Substitutions in a nanobody against nucleoid-associated protein JN11_02928

The target is the nucleoid-associated protein JN11_02928, from Bacteroidota: MFDKLMEAQQKAGEVKNRLDAITVTGTAEGGKITVTANGNKVVQSVTIEDAFFKDADKEELEELLAIAINKAMEQADNVSQSEMAAMTKEMFGGMGGLF

The starting nanobody, numbered sequentially along its chain, is: QVQLQESGGGLVQAGGSLRLSCAASGRLSLFNKVGWYRQAPGKERELVATIRSSGSLKYADSVRGRFTIARDNAKNTVYLQMNSLNPEDTAVYYCNARIIDLRENRIEDYWGQGTQVTVSS

All the structures and binding effects described here are computed predictions, and none has been measured.

The first mutant, Asn32→Arg with Arg98→Asn, is predicted to bind far less strongly than the starting design. That design remains the template, meaning the best design so far and the one each new mutant is made from. In it, Asn32 in CDR1 only grazes the target's Glu63, while Arg98 in CDR3 forms salt bridges with the target's Glu29 and Glu60. The mutant cannot be placed reliably on the target. Losing those bridges is a plausible cause, though the two substitutions cannot be separated.

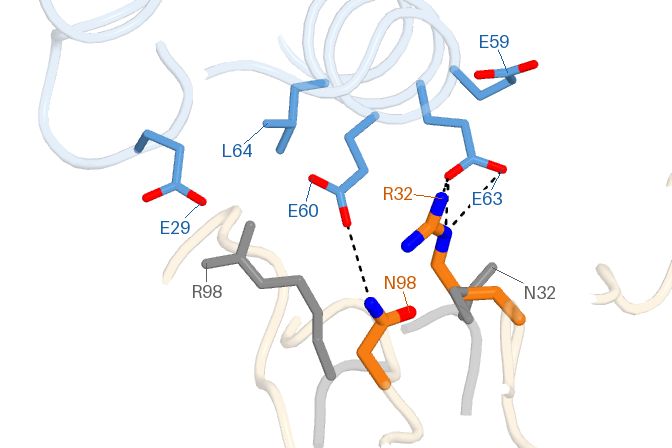
Arg98→Asn and Asn32→Arg, with old side chains in gray, new ones in orange, and the target's Glu29, Glu59, Glu60, Glu63 and Leu64 in blue. Here and below, any dashes link polar atoms that lie close in one sampled model; the text follows the consensus of the predictions, so the two can differ.

The Asn105→Leu change in CDR3 helps predicted binding. Asparagine rests against the target's Asn70, whereas leucine also reaches its Ile67 and Lys71, probably fitting the nonpolar surface of this helix better. Elsewhere, the nanobody's Lys58 gains a hydrogen bond to the backbone of the target's Lys54. This mutant becomes the template.

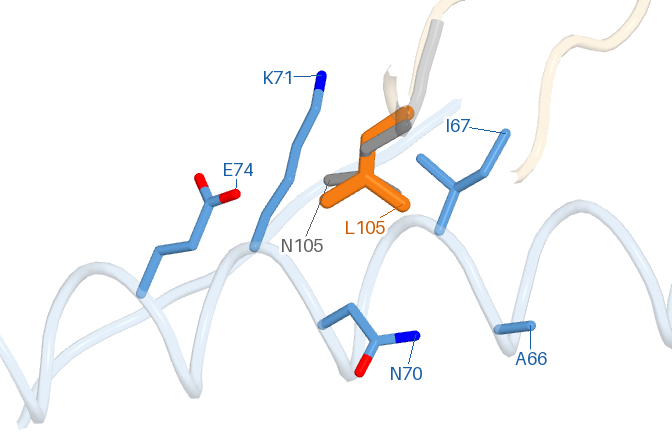
Asn105→Leu beside the target's Ala66, Ile67, Asn70, Lys71 and Glu74.

For Lys33→Arg in CDR1, the computed result is a gain over the template. Both side chains form a salt bridge with the target's Glu60, but arginine's broad guanidinium group may meet the carboxylate at a better angle. The nanobody's Ser56 also gains a hydrogen bond to the target's Asp57, and its Ile100 settles against the target's Glu60. Arg33 is carried forward.

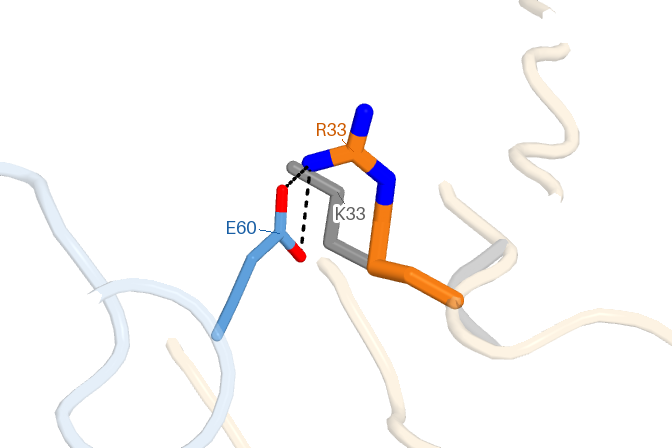
Lys33→Arg beside the target's Glu60.

Compared with the template, Leu57→Ile in CDR2 is judged equivalent in modelled binding. Either side chain only brushes the target's Asp57, so there seems to be little for a change of shape to affect. The template keeps leucine.

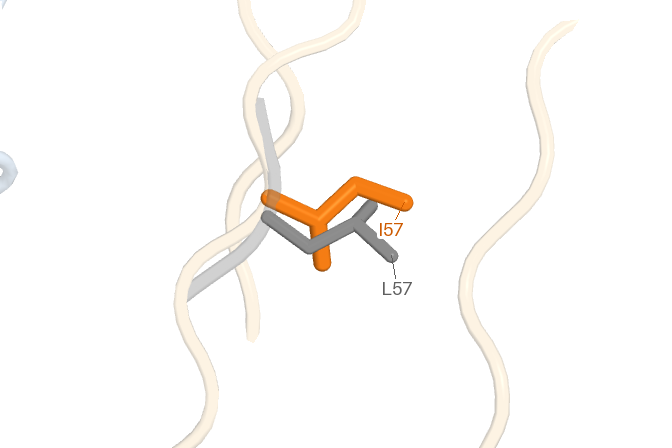
Leu57→Ile, with no target residue near enough to be drawn.

The mutant pairing Ser54→Ala in CDR2 with Ile100→Met in CDR3 is expected to bind less strongly. Alanine lacks the hydroxyl through which serine hydrogen-bonds to the target's Glu59. Methionine keeps isoleucine's contacts with the target's Glu60 and Glu63 and extends to its Leu64. Either substitution could be responsible, and neither is kept.

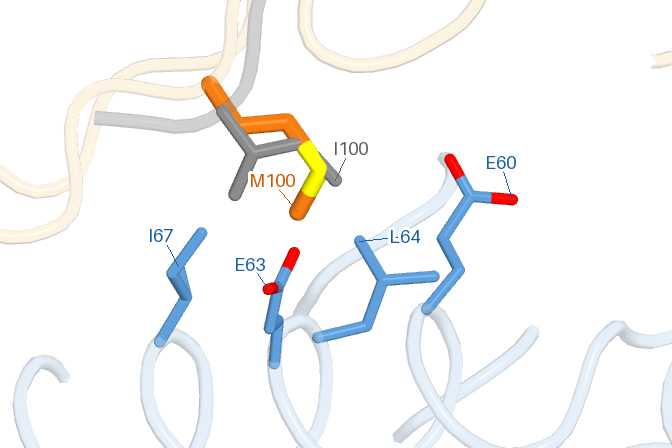
Ile100→Met among the target's Glu60, Glu63, Leu64 and Ile67.

Combining Leu105→Asn and Ile107→Val in CDR3 is neutral for predicted binding, so the template stands. Asparagine hydrogen-bonds to the target's Asn70 and still meets its Lys71, but gives up leucine's contacts with its Ile67 and Glu74. The shorter valine largely withdraws from the target's Leu64 and Ile67. Since leucine was favored over asparagine earlier, valine may be offsetting a loss, though its contacts do not show how.

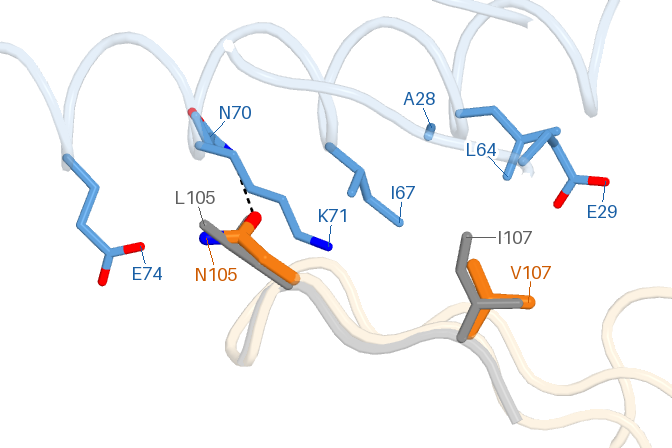
Leu105→Asn and Ile107→Val near the target's Glu29, Leu64, Ile67, Asn70, Lys71 and Glu74.

For Leu105→Val, the computed result is a large loss relative to the template, and no dependable bound arrangement emerges. Leucine lies along the target's Ile67, Asn70, Lys71 and Glu74. Valine is shorter and branches next to the backbone, so it may fall short of that surface or distort the loop. Even polar asparagine is tolerated better, which suggests that shape matters here beyond hydrophobicity. Leu105 stays.

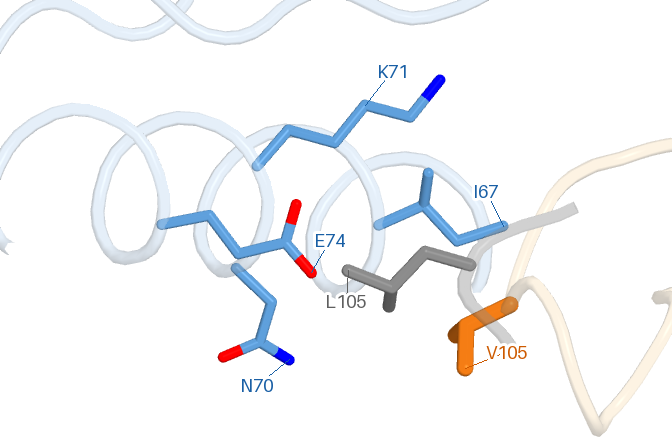
Leu105→Val laid onto the template's pose, with the target's Ile67, Asn70, Lys71 and Glu74.

On its own, Ile100→Met is judged worse than the template in modelled binding and is set aside. Methionine again adds the target's Leu64 to its contacts with Glu60 and Glu63, but the nanobody's Ile107 loses its hold on that same leucine. The longer, more flexible chain may simply displace a neighbor. This substitution could therefore account for the earlier loss with Ser54→Ala.

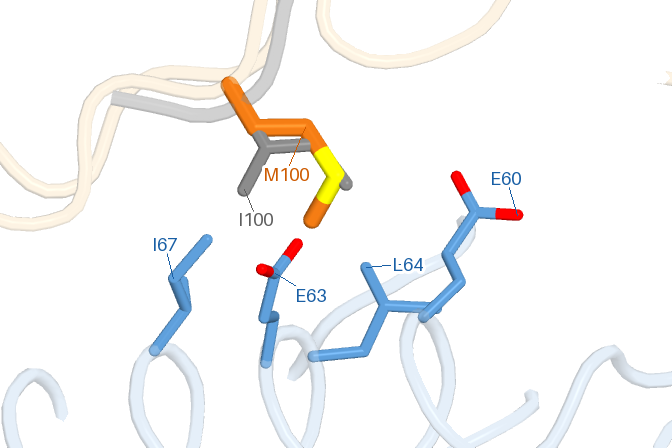
Ile100→Met with the target's Glu60, Glu63, Leu64 and Ile67.

The mutant with Ser54→Asn and Arg98→Thr is predicted to bind far less strongly and is dropped. It finds no convincing position on the target, so the fate of serine's hydrogen bond to the target's Glu59 is unknown. Threonine cannot replace arginine's salt bridges to the target's Glu29 and Glu60, which again casts suspicion on position 98.

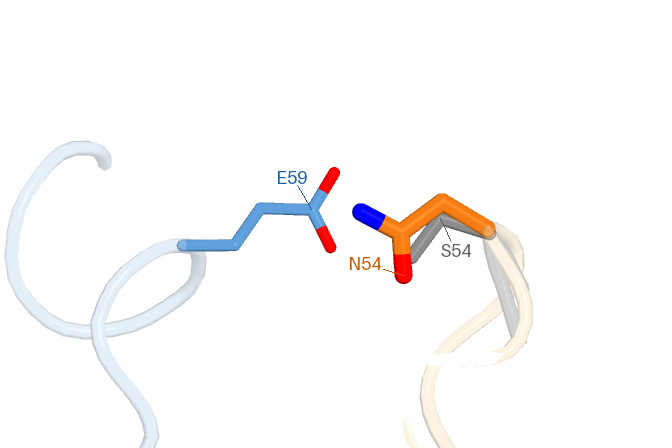
Ser54→Asn laid onto the template's pose, beside the target's Glu59.

The Ile100→Tyr change badly hurts predicted binding. Where isoleucine simply rests on the target's Glu60 and Glu63, tyrosine hydrogen-bonds to that Glu60 and spreads over the target's Glu63, Leu64 and Ile67. The nanobody's Asn32 and Lys58 gain hydrogen bonds too. However, its Arg52 loses a salt bridge to the target's Glu60, and both Arg52 and Ser56 lose contacts with the target's Asp57. The bulky ring seems to make room at CDR2's expense, and the template keeps Ile100.

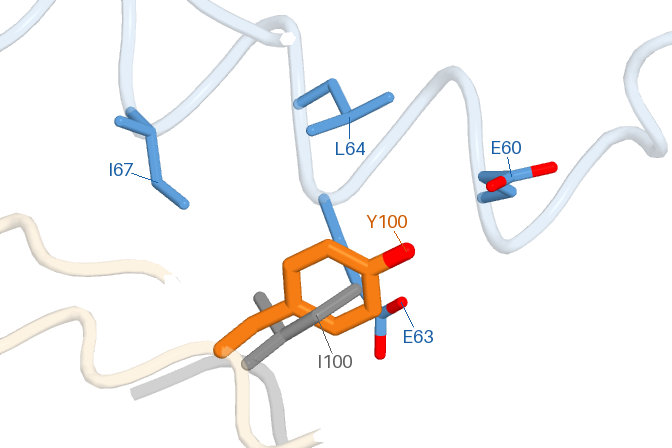
Ile100→Tyr among the target's Glu60, Glu63, Leu64 and Ile67.

For Ser56→Tyr in CDR2, the computed result is a loss, so serine stays. Its hydrogen bond to the target's Asp57 gives way to plain packing, and the nanobody's Lys58 loses its bond to the backbone of the target's Lys54. A large aromatic ring may sit awkwardly against this acidic loop.

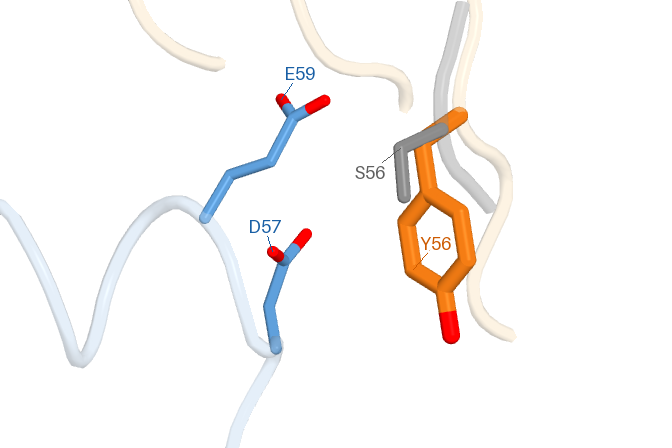
Ser56→Tyr beside the target's Asp57 and Glu59.

Set against the template, Ser56→Gly is judged equivalent in predicted binding and is not adopted. Glycine gives up the hydrogen bond to the target's Asp57 and makes no lasting contact in its place. That bond thus looks dispensable, and tyrosine's problem is more likely its bulk.

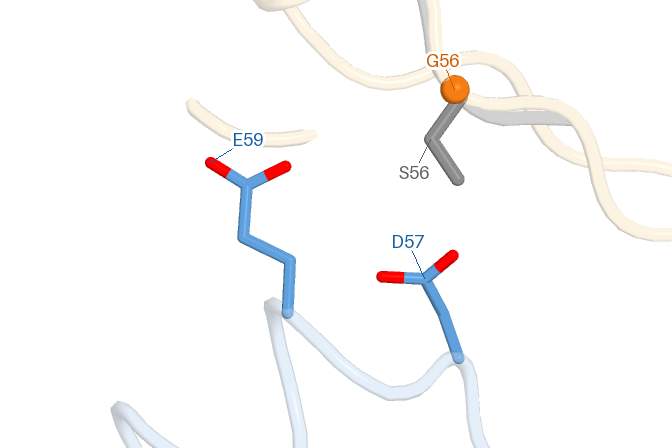
Ser56→Gly beside the target's Asp57 and Glu59.

The Arg98→Ser mutant is expected to bind far less strongly, and it yields no reliable complex. This time the loss of arginine is isolated. Small, neutral serine cannot bridge the target's Glu29 and Glu60, and the similar outcomes with asparagine and threonine suggest that these salt bridges anchor the nanobody. Arg98 stays.

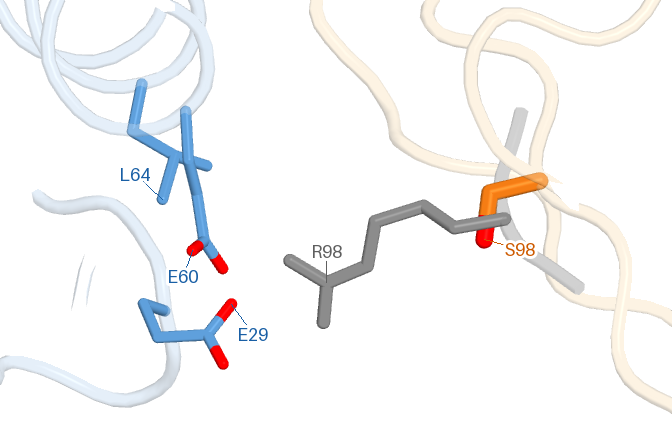
Arg98→Ser near the target's Glu29, Glu60 and Leu64.

Making Lys58→Ile in CDR2 together with Leu102→Val in CDR3 is neutral for modelled binding. Isoleucine loses lysine's bond to the backbone of the target's Lys54, and its packing shifts from the target's Asp55 and Ala56 to Ala56 and Asp57. Valine keeps leucine's contact with the target's Glu63 but no longer reaches its Ile67. Both positions appear tolerant, unless opposing effects cancel. The template is unchanged.

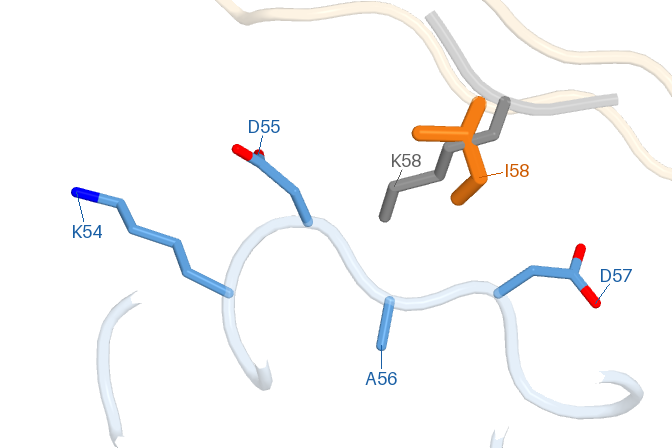
Lys58→Ile beside the target's Lys54, Asp55, Ala56 and Asp57.

For Arg33→Pro, the prediction is a large loss of binding. Proline drops the salt bridge to the target's Glu60 and finds no stable contact. Although the nanobody's Ile100 now reaches the target's Ile67, its Arg52 also parts from Glu60, and both Arg52 and Ser56 lose contacts with the target's Asp57. The missing charge and proline's rigid backbone may both contribute. Arg33 is retained.

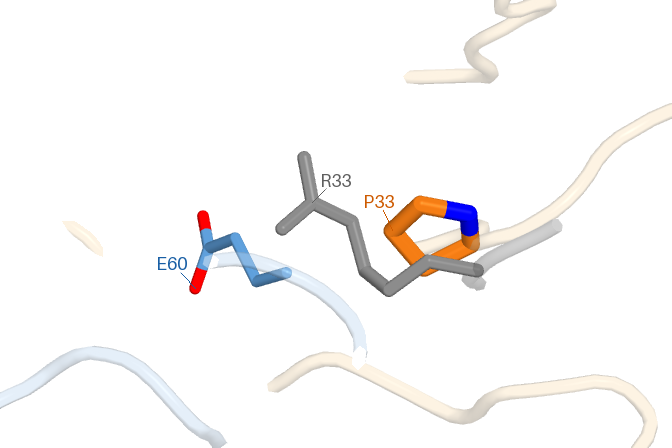
Arg33→Pro beside the target's Glu60.

The CDR3 mutant with Arg106→Thr and Ile107→Val is judged better in predicted binding and becomes the template. Residue 106 only skims the target's Ile67 before and after, while valine trades isoleucine's packing against the target's Leu64 and Ile67 for glancing contact with those residues and its Glu29. The contacts do not explain the gain. A benefit from Val107 would agree with its earlier pairing with Leu105→Asn, but neither substitution has been tested alone.

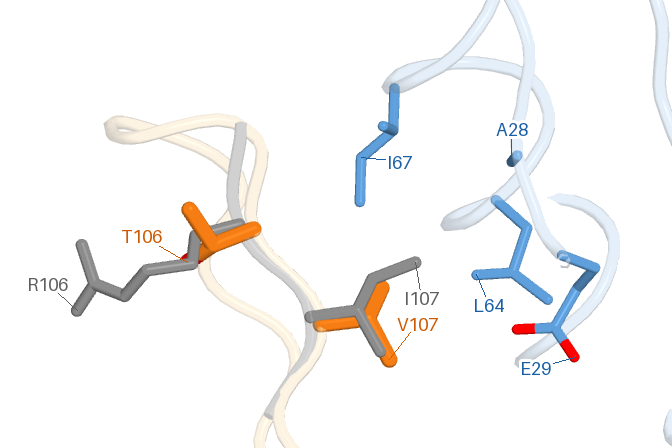
Ile107→Val and Arg106→Thr near the target's Ala28, Glu29, Leu64 and Ile67.

The mutant carrying Arg52→Glu in CDR2 and Leu102→Phe in CDR3 is predicted to bind far less strongly and is discarded. Arginine forms salt bridges with the target's Asp57, Glu59, Glu60 and Glu63, and glutamate puts a negative charge among those same acids. Phenylalanine keeps leucine's contacts with the target's Glu63 and Ile67, though the nanobody's Leu105 slips off that isoleucine. Charge repulsion is the likelier cause, but a share for phenylalanine cannot be excluded.

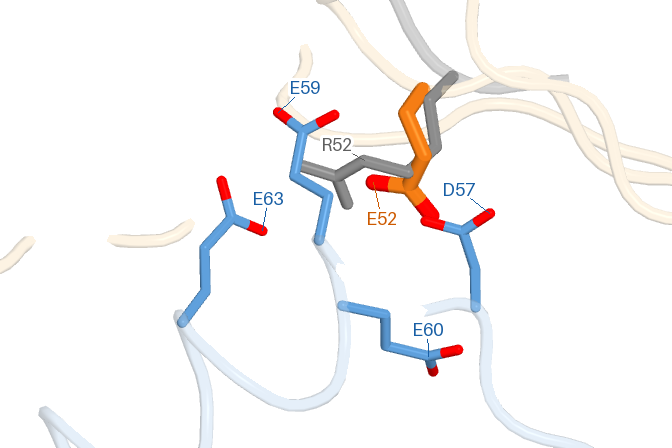
Arg52→Glu among the target's Asp57, Glu59, Glu60 and Glu63.

Combining Arg33→His with Ser56→Asn sharply hurts computed binding, and neither is kept. Histidine, shorter than arginine and mostly uncharged, loses the salt bridge to the target's Glu60, and the nanobody's Arg52 and Ile100 lose contacts with that glutamate as well. Asparagine moves serine's hydrogen bond from the target's Asp57 to its Glu59. The resemblance to the proline mutant points toward position 33, without clearing asparagine.

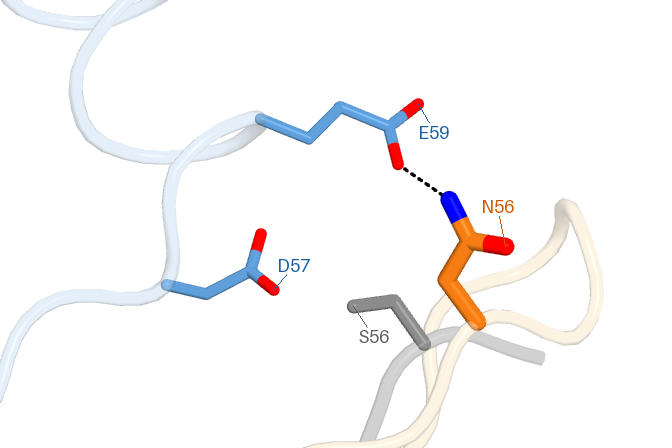
Ser56→Asn beside the target's Asp57 and Glu59.

The best design overall carries Lys33→Arg, Asn105→Leu, Arg106→Thr and Ile107→Val. It is predicted to bind far better than the starting nanobody, and its interface is modelled with confidence.

Its sequence is: QVQLQESGGGLVQAGGSLRLSCAASGRLSLFNRVGWYRQAPGKERELVATIRSSGSLKYADSVRGRFTIARDNAKNTVYLQMNSLNPEDTAVYYCNARIIDLRELTVEDYWGQGTQVTVSS

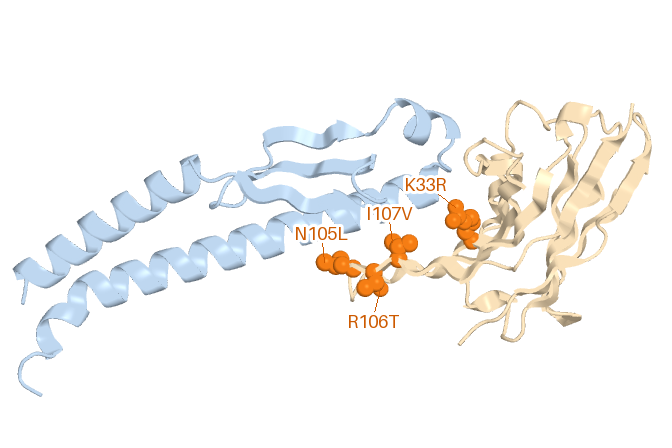
The whole final complex, with the target in pale blue, the nanobody in pale orange and the side chains that differ from the start as orange spheres.

Above all, the predictions favor a binder that meets this target's acidic patch with long, positively charged side chains. The nanobody's Arg33, Arg52 and Arg98 converge on the target's Glu60. Arg52 also engages the target's Asp57, Glu59 and Glu63, and Arg98 its Glu29. Next to these charges, the predictions favor aliphatic side chains of a particular shape: isoleucine at 100 against the target's Glu60 and Glu63, and leucine at 105 against its Ile67, Asn70 and Lys71. Threonine at 106 and valine at 107 are favored as a pair, for reasons that remain unclear. Nanobody position 56 does best when small, while 57, 58 and 102 appear to allow some variation.

The changes to avoid are removing or reversing those positive charges, putting a longer or bulkier side chain at 100, placing an aromatic ring at 56, and shortening Leu105 to valine. A substitution that touches more of the target can still lower predicted binding, so it pays to check what the neighboring residues lose.